The binder covers a patch on a domain of a copper-transporting P-type ATPase from Pseudomonadota: one face of a helix, the loop that follows it, and a short strand. The binder is an 85-residue miniprotein that lays two helices across this surface.

Target sequence: MYQLQVENMSCGHCVGSVTKAVQAIDPQAQVQIDLASKRVTVESPAELGAISAAIVEAGFPVTSAQ

Starting binder: SPEEERQARIAGLKQLRRILQRNLRVAQRRLARLTRELAAAIGAGSSGEIIDDLTDKVGQTKNAIETTKETLVRTERELREAEAQ

Backbone model:
Amino acid sequence: MYQLQVENMSCGHCVGSVTKAVQAIDPQAQVQIDLASKRVTVESPAELGAISAAIVEAGFPVTSAQ
Amino acid sequence: SPEEERQARIAGLKQLRRILQRNLRVAQRRLARLTRELAAAIGAGSSGEIIDDLTDKVGQTKNAIETTKETLVRTERELREAEAQ
């Protein structure tokens, strides 16, 4: 289980965009997004760095990842 | 033990540094791509809505690069401090 802090998730479709970015890396990934805390939780065997990079590629900066 | 805690923190900071370094490269490549897309949209006479959207994305990506650089500077400082203990 990964936890990422993700910025710029204030738009109405941002949850879908972040989820889609993660699932492009791992289509089976389980993604939970808490907009109030800016926390993205990911269940996936994929590498954390790849998941983080996909979120950034979609336009959302990552300030913490573990 | 305190030494185990210190080594775990160092490892975590090194992992975060690697992630941020990759994220910076990704954001820089995204900026280059969006800049080219904006220039192409202007040259093609695209709608104002399309041009405004690309302009916003360029600005957001520039801000993301600055945020990533600031976080990387902070992470590197924390790593130096943890290693010096």
């Amino acid at each position: 289980m990964y936890q990422l802090q993700v910025e710029n998730m204030s738009c109405g479709h941002c949850v879908g965009s972040v989820t889609k970015a993660v699932q492009a890396i791992d289509p089976q990934a389980q993604v939970q997004i808490d907009l109030a805390s800016k926390r993205v939780t990911v269940e996936s065997p994929a590498e954390l760095g790849a998941i983080s990079a996909a979120i950034v590629e979609a336009g959302f900066p990552v300030t913490s990842a573990q | 033990s305190p030494e185990e805690e210190r080594q775990a923190r160092i490892a975590g900071l090194k992992q975060l540094r690697r992630i941020l370094q990759r994220n910076l490269r990704v954001a820089q490549r995204r900026l280059a791509r969006l800049t080219r897309e904006l220039a192409a949209a202007i040259g093609a006479g695209s709608s104002g809505e399309i041009i405004d959207d690309l302009t916003d994305k360029v600005g957001q990506t520039k801000n993301a690069i600055e945020t990533t650089k600031e976080t990387l500077v902070r992470t590197e400082r924390e790593l130096r401090e943890a290693e010096a203990q």

All structures and binding changes here come from a computer model's assessment of each interface, and none is measured. Each mutant is compared with the parent, the best design so far, and a replacement is carried forward only where stated.

## Mutant 1: N23Y

N23, on the binder's first helix, hydrogen-bonds to target S52 and rests against V56. Does N23Y make the binder less sticky?

Result: Yes, it is predicted to be far less sticky. The model cannot place the binder reliably, perhaps because tyrosine is too bulky for the site and cannot reproduce asparagine's hydrogen bond.

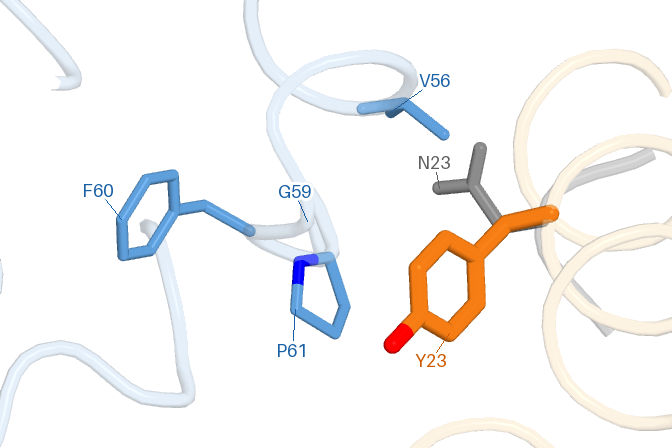
N23Y near target V56, G59, F60 and P61, with the parent overlaid on the mutant's pose (old side chain gray, new one orange, target residues blue). Only one of the repeated predictions is pictured each time, with dashes for its possible hydrogen bonds; the text counts only contacts that most of the models share.

## Mutant 2: E70R

E70, on the binder's second helix, has no stable contact with the target. How does E70R look for binding?

Result: Promising, as predicted binding improves, and this becomes the parent. Arginine finds no stable partner either. The charge reversal may suit the mildly acidic target, but the contacts do not explain the gain.

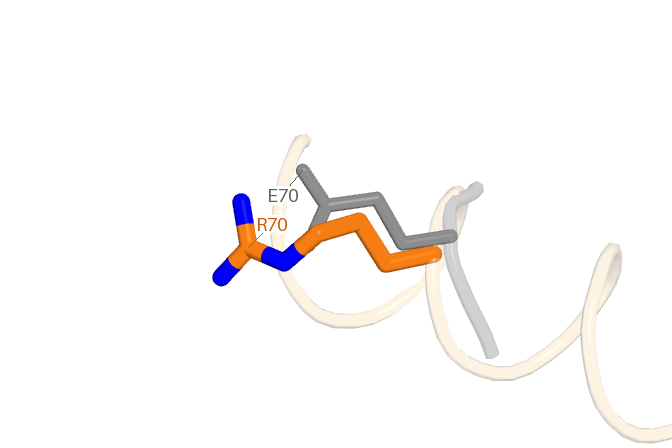
E70R, with no target residue close enough to draw.

## Mutant 3: N63S

Binder N63, also on the second helix, makes no lasting target contact. What is the expected effect of N63S?

Result: Essentially no effect is expected, and the parent stays. Binder I19 picks up target A65, but the serine remains unengaged, which probably explains the tolerance.

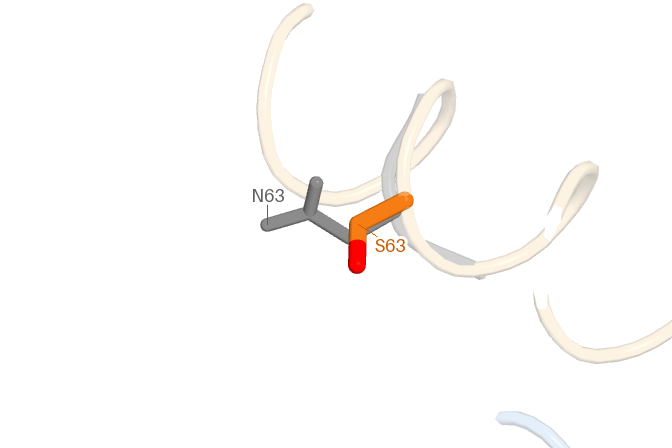
N63S, with no target residue in drawing range.

## Mutant 4: T67W

T67, on the binder's second helix, grazes target P61 and T63. Does T67W loosen the binder's hold?

Result: Yes, the modelled hold is much weaker. Tryptophan makes no stable contact. Binder R22 gains target G49 and A50, while binder L16 and T71 lose target S64 and T63, respectively. The large ring may be levering the binder off the strand.

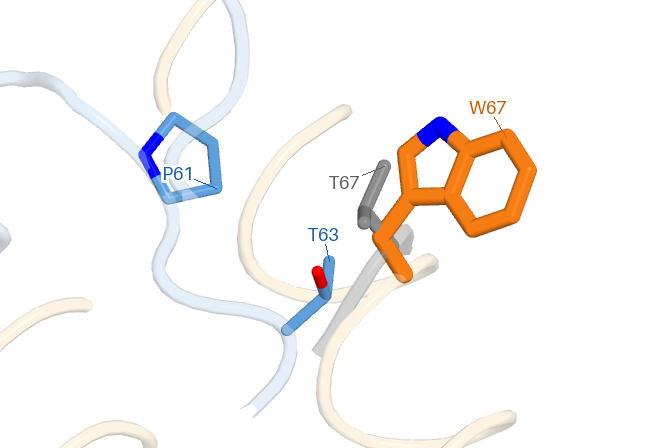
T67W beside target P61 and T63.

## Mutant 5: L20Q

L20, on the binder's first helix, only brushes target V62. How does binding fare with L20Q?

Result: Poorly, with a steep predicted decline. Glutamine has no steady partner, and packing is lost between binder L16 and target S64 and between binder R30 and target E57. Binder I19 and Q60 find new contacts with target G49 and N8. Leucine may support the interface through hydrophobic packing that a polar amide cannot supply.

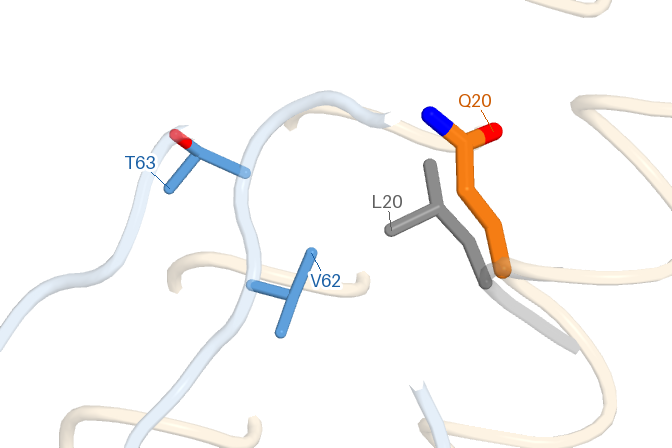
L20Q beside target V62 and T63.

## Mutant 6: N23L

Binder N23 meets target S52 and V56, and leucine is a nonpolar side chain of similar size. What should we expect from N23L?

Result: Binding is expected to diminish greatly. No dependable bound arrangement emerges. Together with N23Y, this suggests that the hydrogen bond matters as well as the fit.

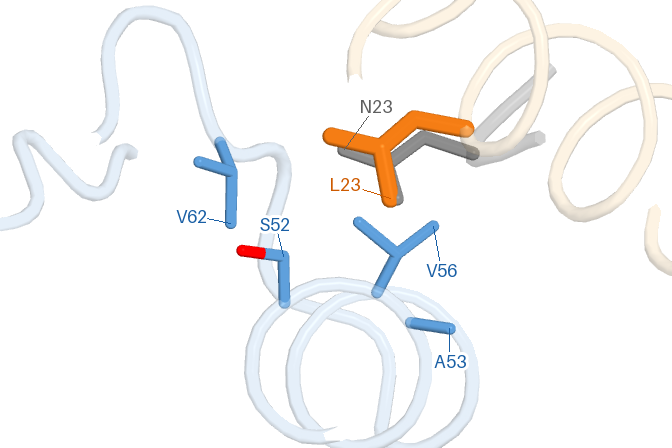
N23L among target S52, A53, V56 and V62.

## Mutant 7: I19A+R74Y

On the binder, first-helix I19 sits against target L48, and second-helix R74 skims target T63. Is I19A+R74Y less sticky?

Result: Yes, far less in the prediction, and the binder's placement becomes uncertain. Alanine removes hydrophobic bulk and tyrosine removes a positive charge, so either or both could be responsible.

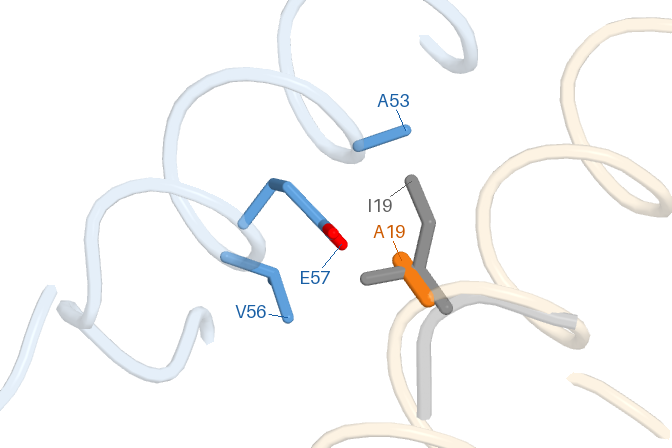
I19A near target A53, V56 and E57, with the parent overlaid on the mutant's pose.

## Mutant 8: Q15L+N63S

Q15, on the binder's first helix, lightly touches target L48, while binder N63 has no regular partner. How does Q15L+N63S look?

Result: Unremarkable, with predicted binding about unchanged, so the parent stays. Leucine touches target L48 just as lightly and serine remains free, suggesting that both positions are peripheral.

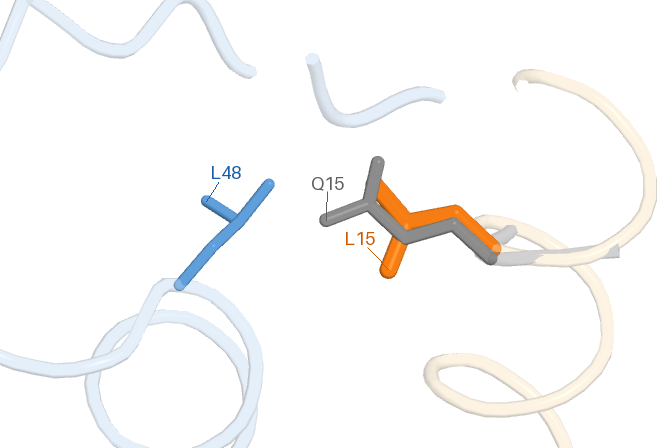
Q15L beside target L48.

## Mutant 9: L16T

L16, on the binder's first helix, leans on S64 in the target's strand. What is L16T expected to do?

Result: It is expected to weaken binding sharply. Threonine only grazes target A65. Binder I19 also reaches that alanine, but binder T71 loses target T63. The shorter side chain seems unable to keep the strand engaged.

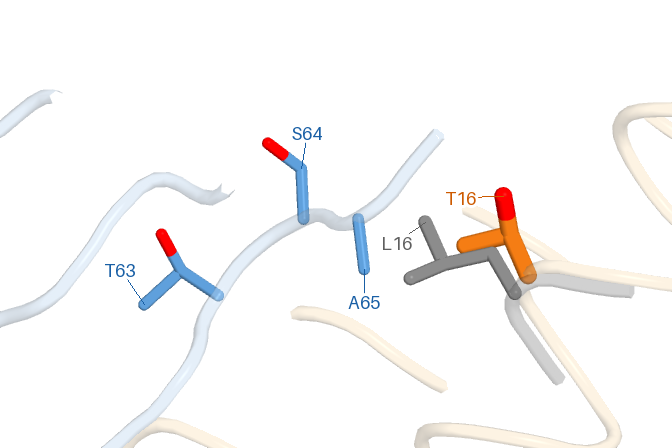
L16T beside target T63, S64 and A65.

## Mutant 10: G59K+N63S

Neither G59 nor N63 on the binder's second helix contacts the target consistently. Does G59K+N63S reduce stickiness?

Result: No, the binder is predicted to be stickier, and both replacements join the parent. Neither new side chain has a stable target contact. N63S alone is neutral, which points to G59K. Lysine may stabilize the helix better than glycine or add useful positive charge.

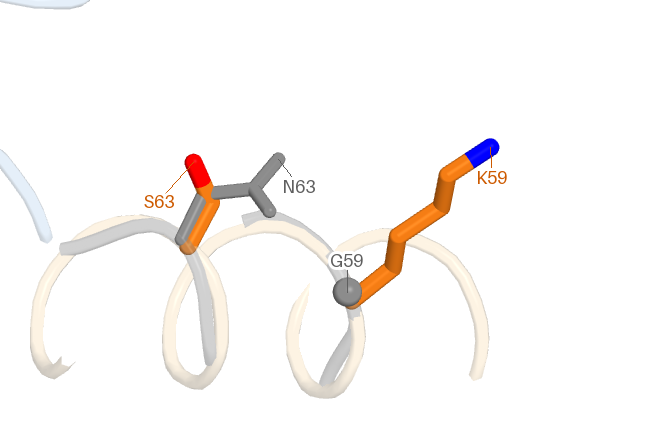
G59K+N63S, with no target residue near enough to show.

## Mutant 11: A64V

A64, on the binder's second helix, rests on P61 in the target's loop. What is the outlook for A64V?

Result: Good, as computed binding improves, and A64V is carried forward. Valine touches target G59 and F60 as well as P61. Its two extra carbons probably fill space that alanine leaves empty.

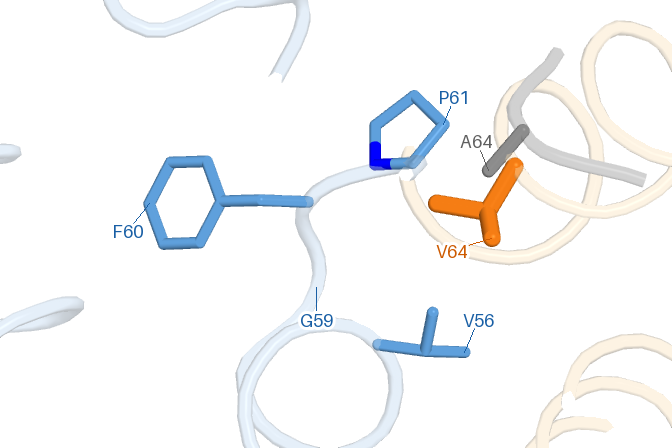
A64V among target V56, G59, F60 and P61.

## Mutant 12: R30E

R30, on the binder's first helix, lies against target E57 and hydrogen-bonds to its backbone. What effect should R30E have?

Result: A large loss of binding is expected. The model finds no trustworthy arrangement. Glutamate cannot donate that hydrogen bond, and its charge probably repels target E57.

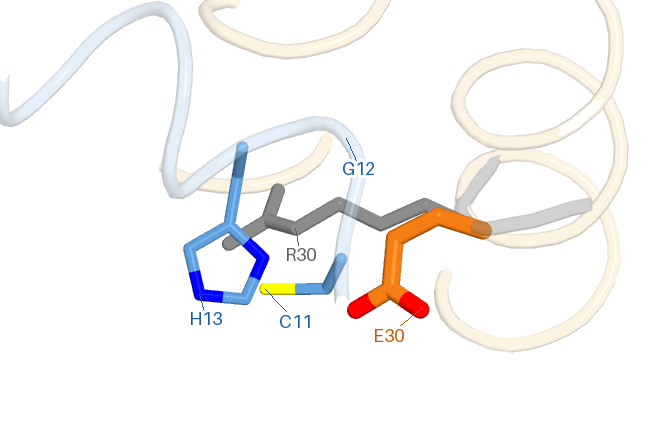
R30E near target C11, G12 and H13, with the parent overlaid on the mutant's pose.

## Mutant 13: L16S

Binder L16 sits against target S64. With L16S, does the binder grip less well?

Result: Yes, the predicted grip is much weaker. Serine makes only glancing contact with target A65. As with threonine, a short polar side chain appears to lack the reach and nonpolar surface needed here.

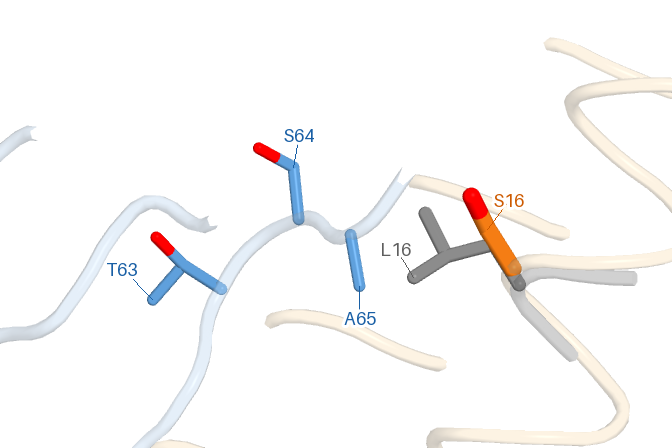
L16S beside target T63, S64 and A65.

## Mutant 14: R30K

Binder R30 engages target E57 through packing and a backbone hydrogen bond. How does R30K look for binding?

Result: Neutral, with modelled binding about the same, so the parent keeps arginine. Lysine retains the hydrogen bond but not the packing. Binder R22 gains target A50, binder N23 bonds to the backbone of target A53, and binder V64 loses target F60. Set beside R30E, this suggests that a positively charged donor is what counts.

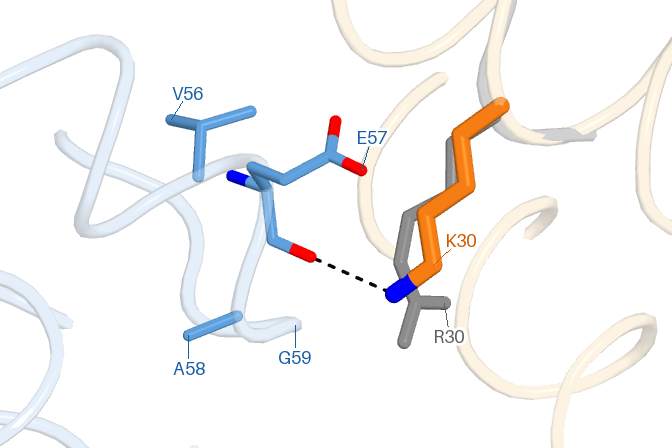
R30K beside target V56, E57, A58 and G59.

## Mutant 15: N23L+V64T

Binder N23 bonds to target S52 and touches V56, while binder V64 covers target G59, F60 and P61. What is the expected effect of N23L+V64T?

Result: Binding is expected to fall steeply. Leucine contacts target S52, A53, V56 and V62 without the hydrogen bond, and threonine keeps only P61. Binder R22 shifts from target A53 to G49. N23L alone is damaging in an earlier parent and may suffice here, leaving the share of V64T unknown.

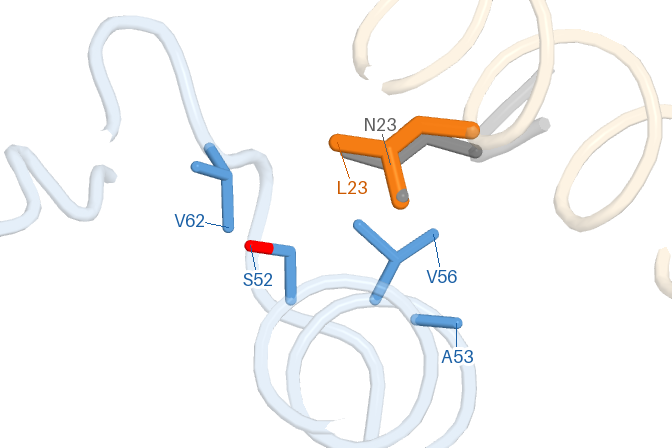
N23L in the double mutant, among target S52, A53, V56 and V62.

## Mutant 16: R33V+V64I

R33, on the binder's first helix, forms a salt bridge with target E57, and binder V64 nestles against the target's loop. Is R33V+V64I less sticky?

Result: Yes, predicted stickiness drops greatly. The salt bridge disappears, isoleucine keeps target G59 and P61 but loses F60, and binder R30 stops packing against target E57. Binder R22 and N23 add contacts along the target's helix. The lost charge pair is a plausible cause, but neither replacement is tested alone.

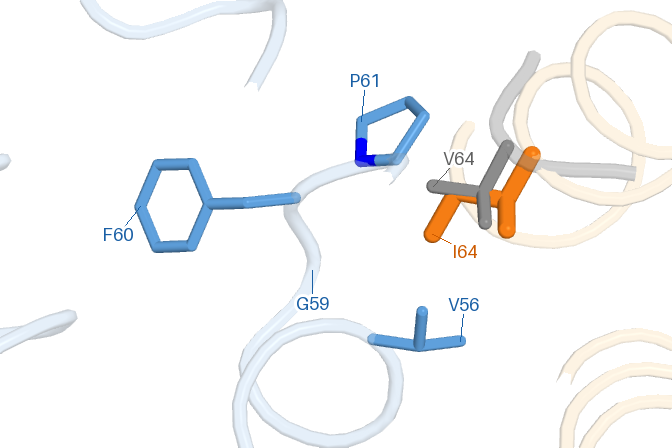
V64I among target V56, G59, F60 and P61.

## What this target wants

The best design carries G59K+N63S+A64V+E70R. It is predicted to bind far better than the starting binder, with a confidently modelled interface.

Final binder: SPEEERQARIAGLKQLRRILQRNLRVAQRRLARLTRELAAAIGAGSSGEIIDDLTDKVKQTKSVIETTKRTLVRTERELREAEAQ

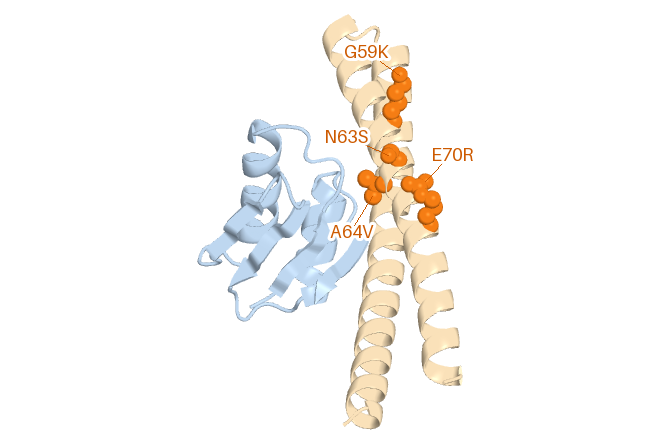
The final complex, with the target pale blue, the binder pale orange and side chains that differ from the start as orange spheres.

Along the binder's first helix, the predictions favor a progression from hydrophobic to positively charged side chains. L16 and I19 meet target S64 and L48, with nonpolar L20 apparently in support. In the middle, binder N23 offers a compact amide to target S52, and binder V26 covers target V56 and E57. Binder R22 and R33 form salt bridges with target E47 and E57, and either arginine or lysine at binder position 30 bonds to the latter's backbone.

On the second helix, the predictions favor valine over alanine at binder position 64, against the target's loop. In the final model, binder T67 and T71 rest on target P61 and T63, while binder Q60 and R74 bond to the backbones of target G59 and T63. Positive residues at binder positions 59 and 70 also appear helpful, even without stable contacts.

The predictions argue against short or polar replacements for the binder's leucines at 16 and 20, leucine or tyrosine at 23, a negative charge at 30, and a bulky ring at 67. Binder I19, R33 and R74 are prudent to keep, though that evidence comes only from double mutants.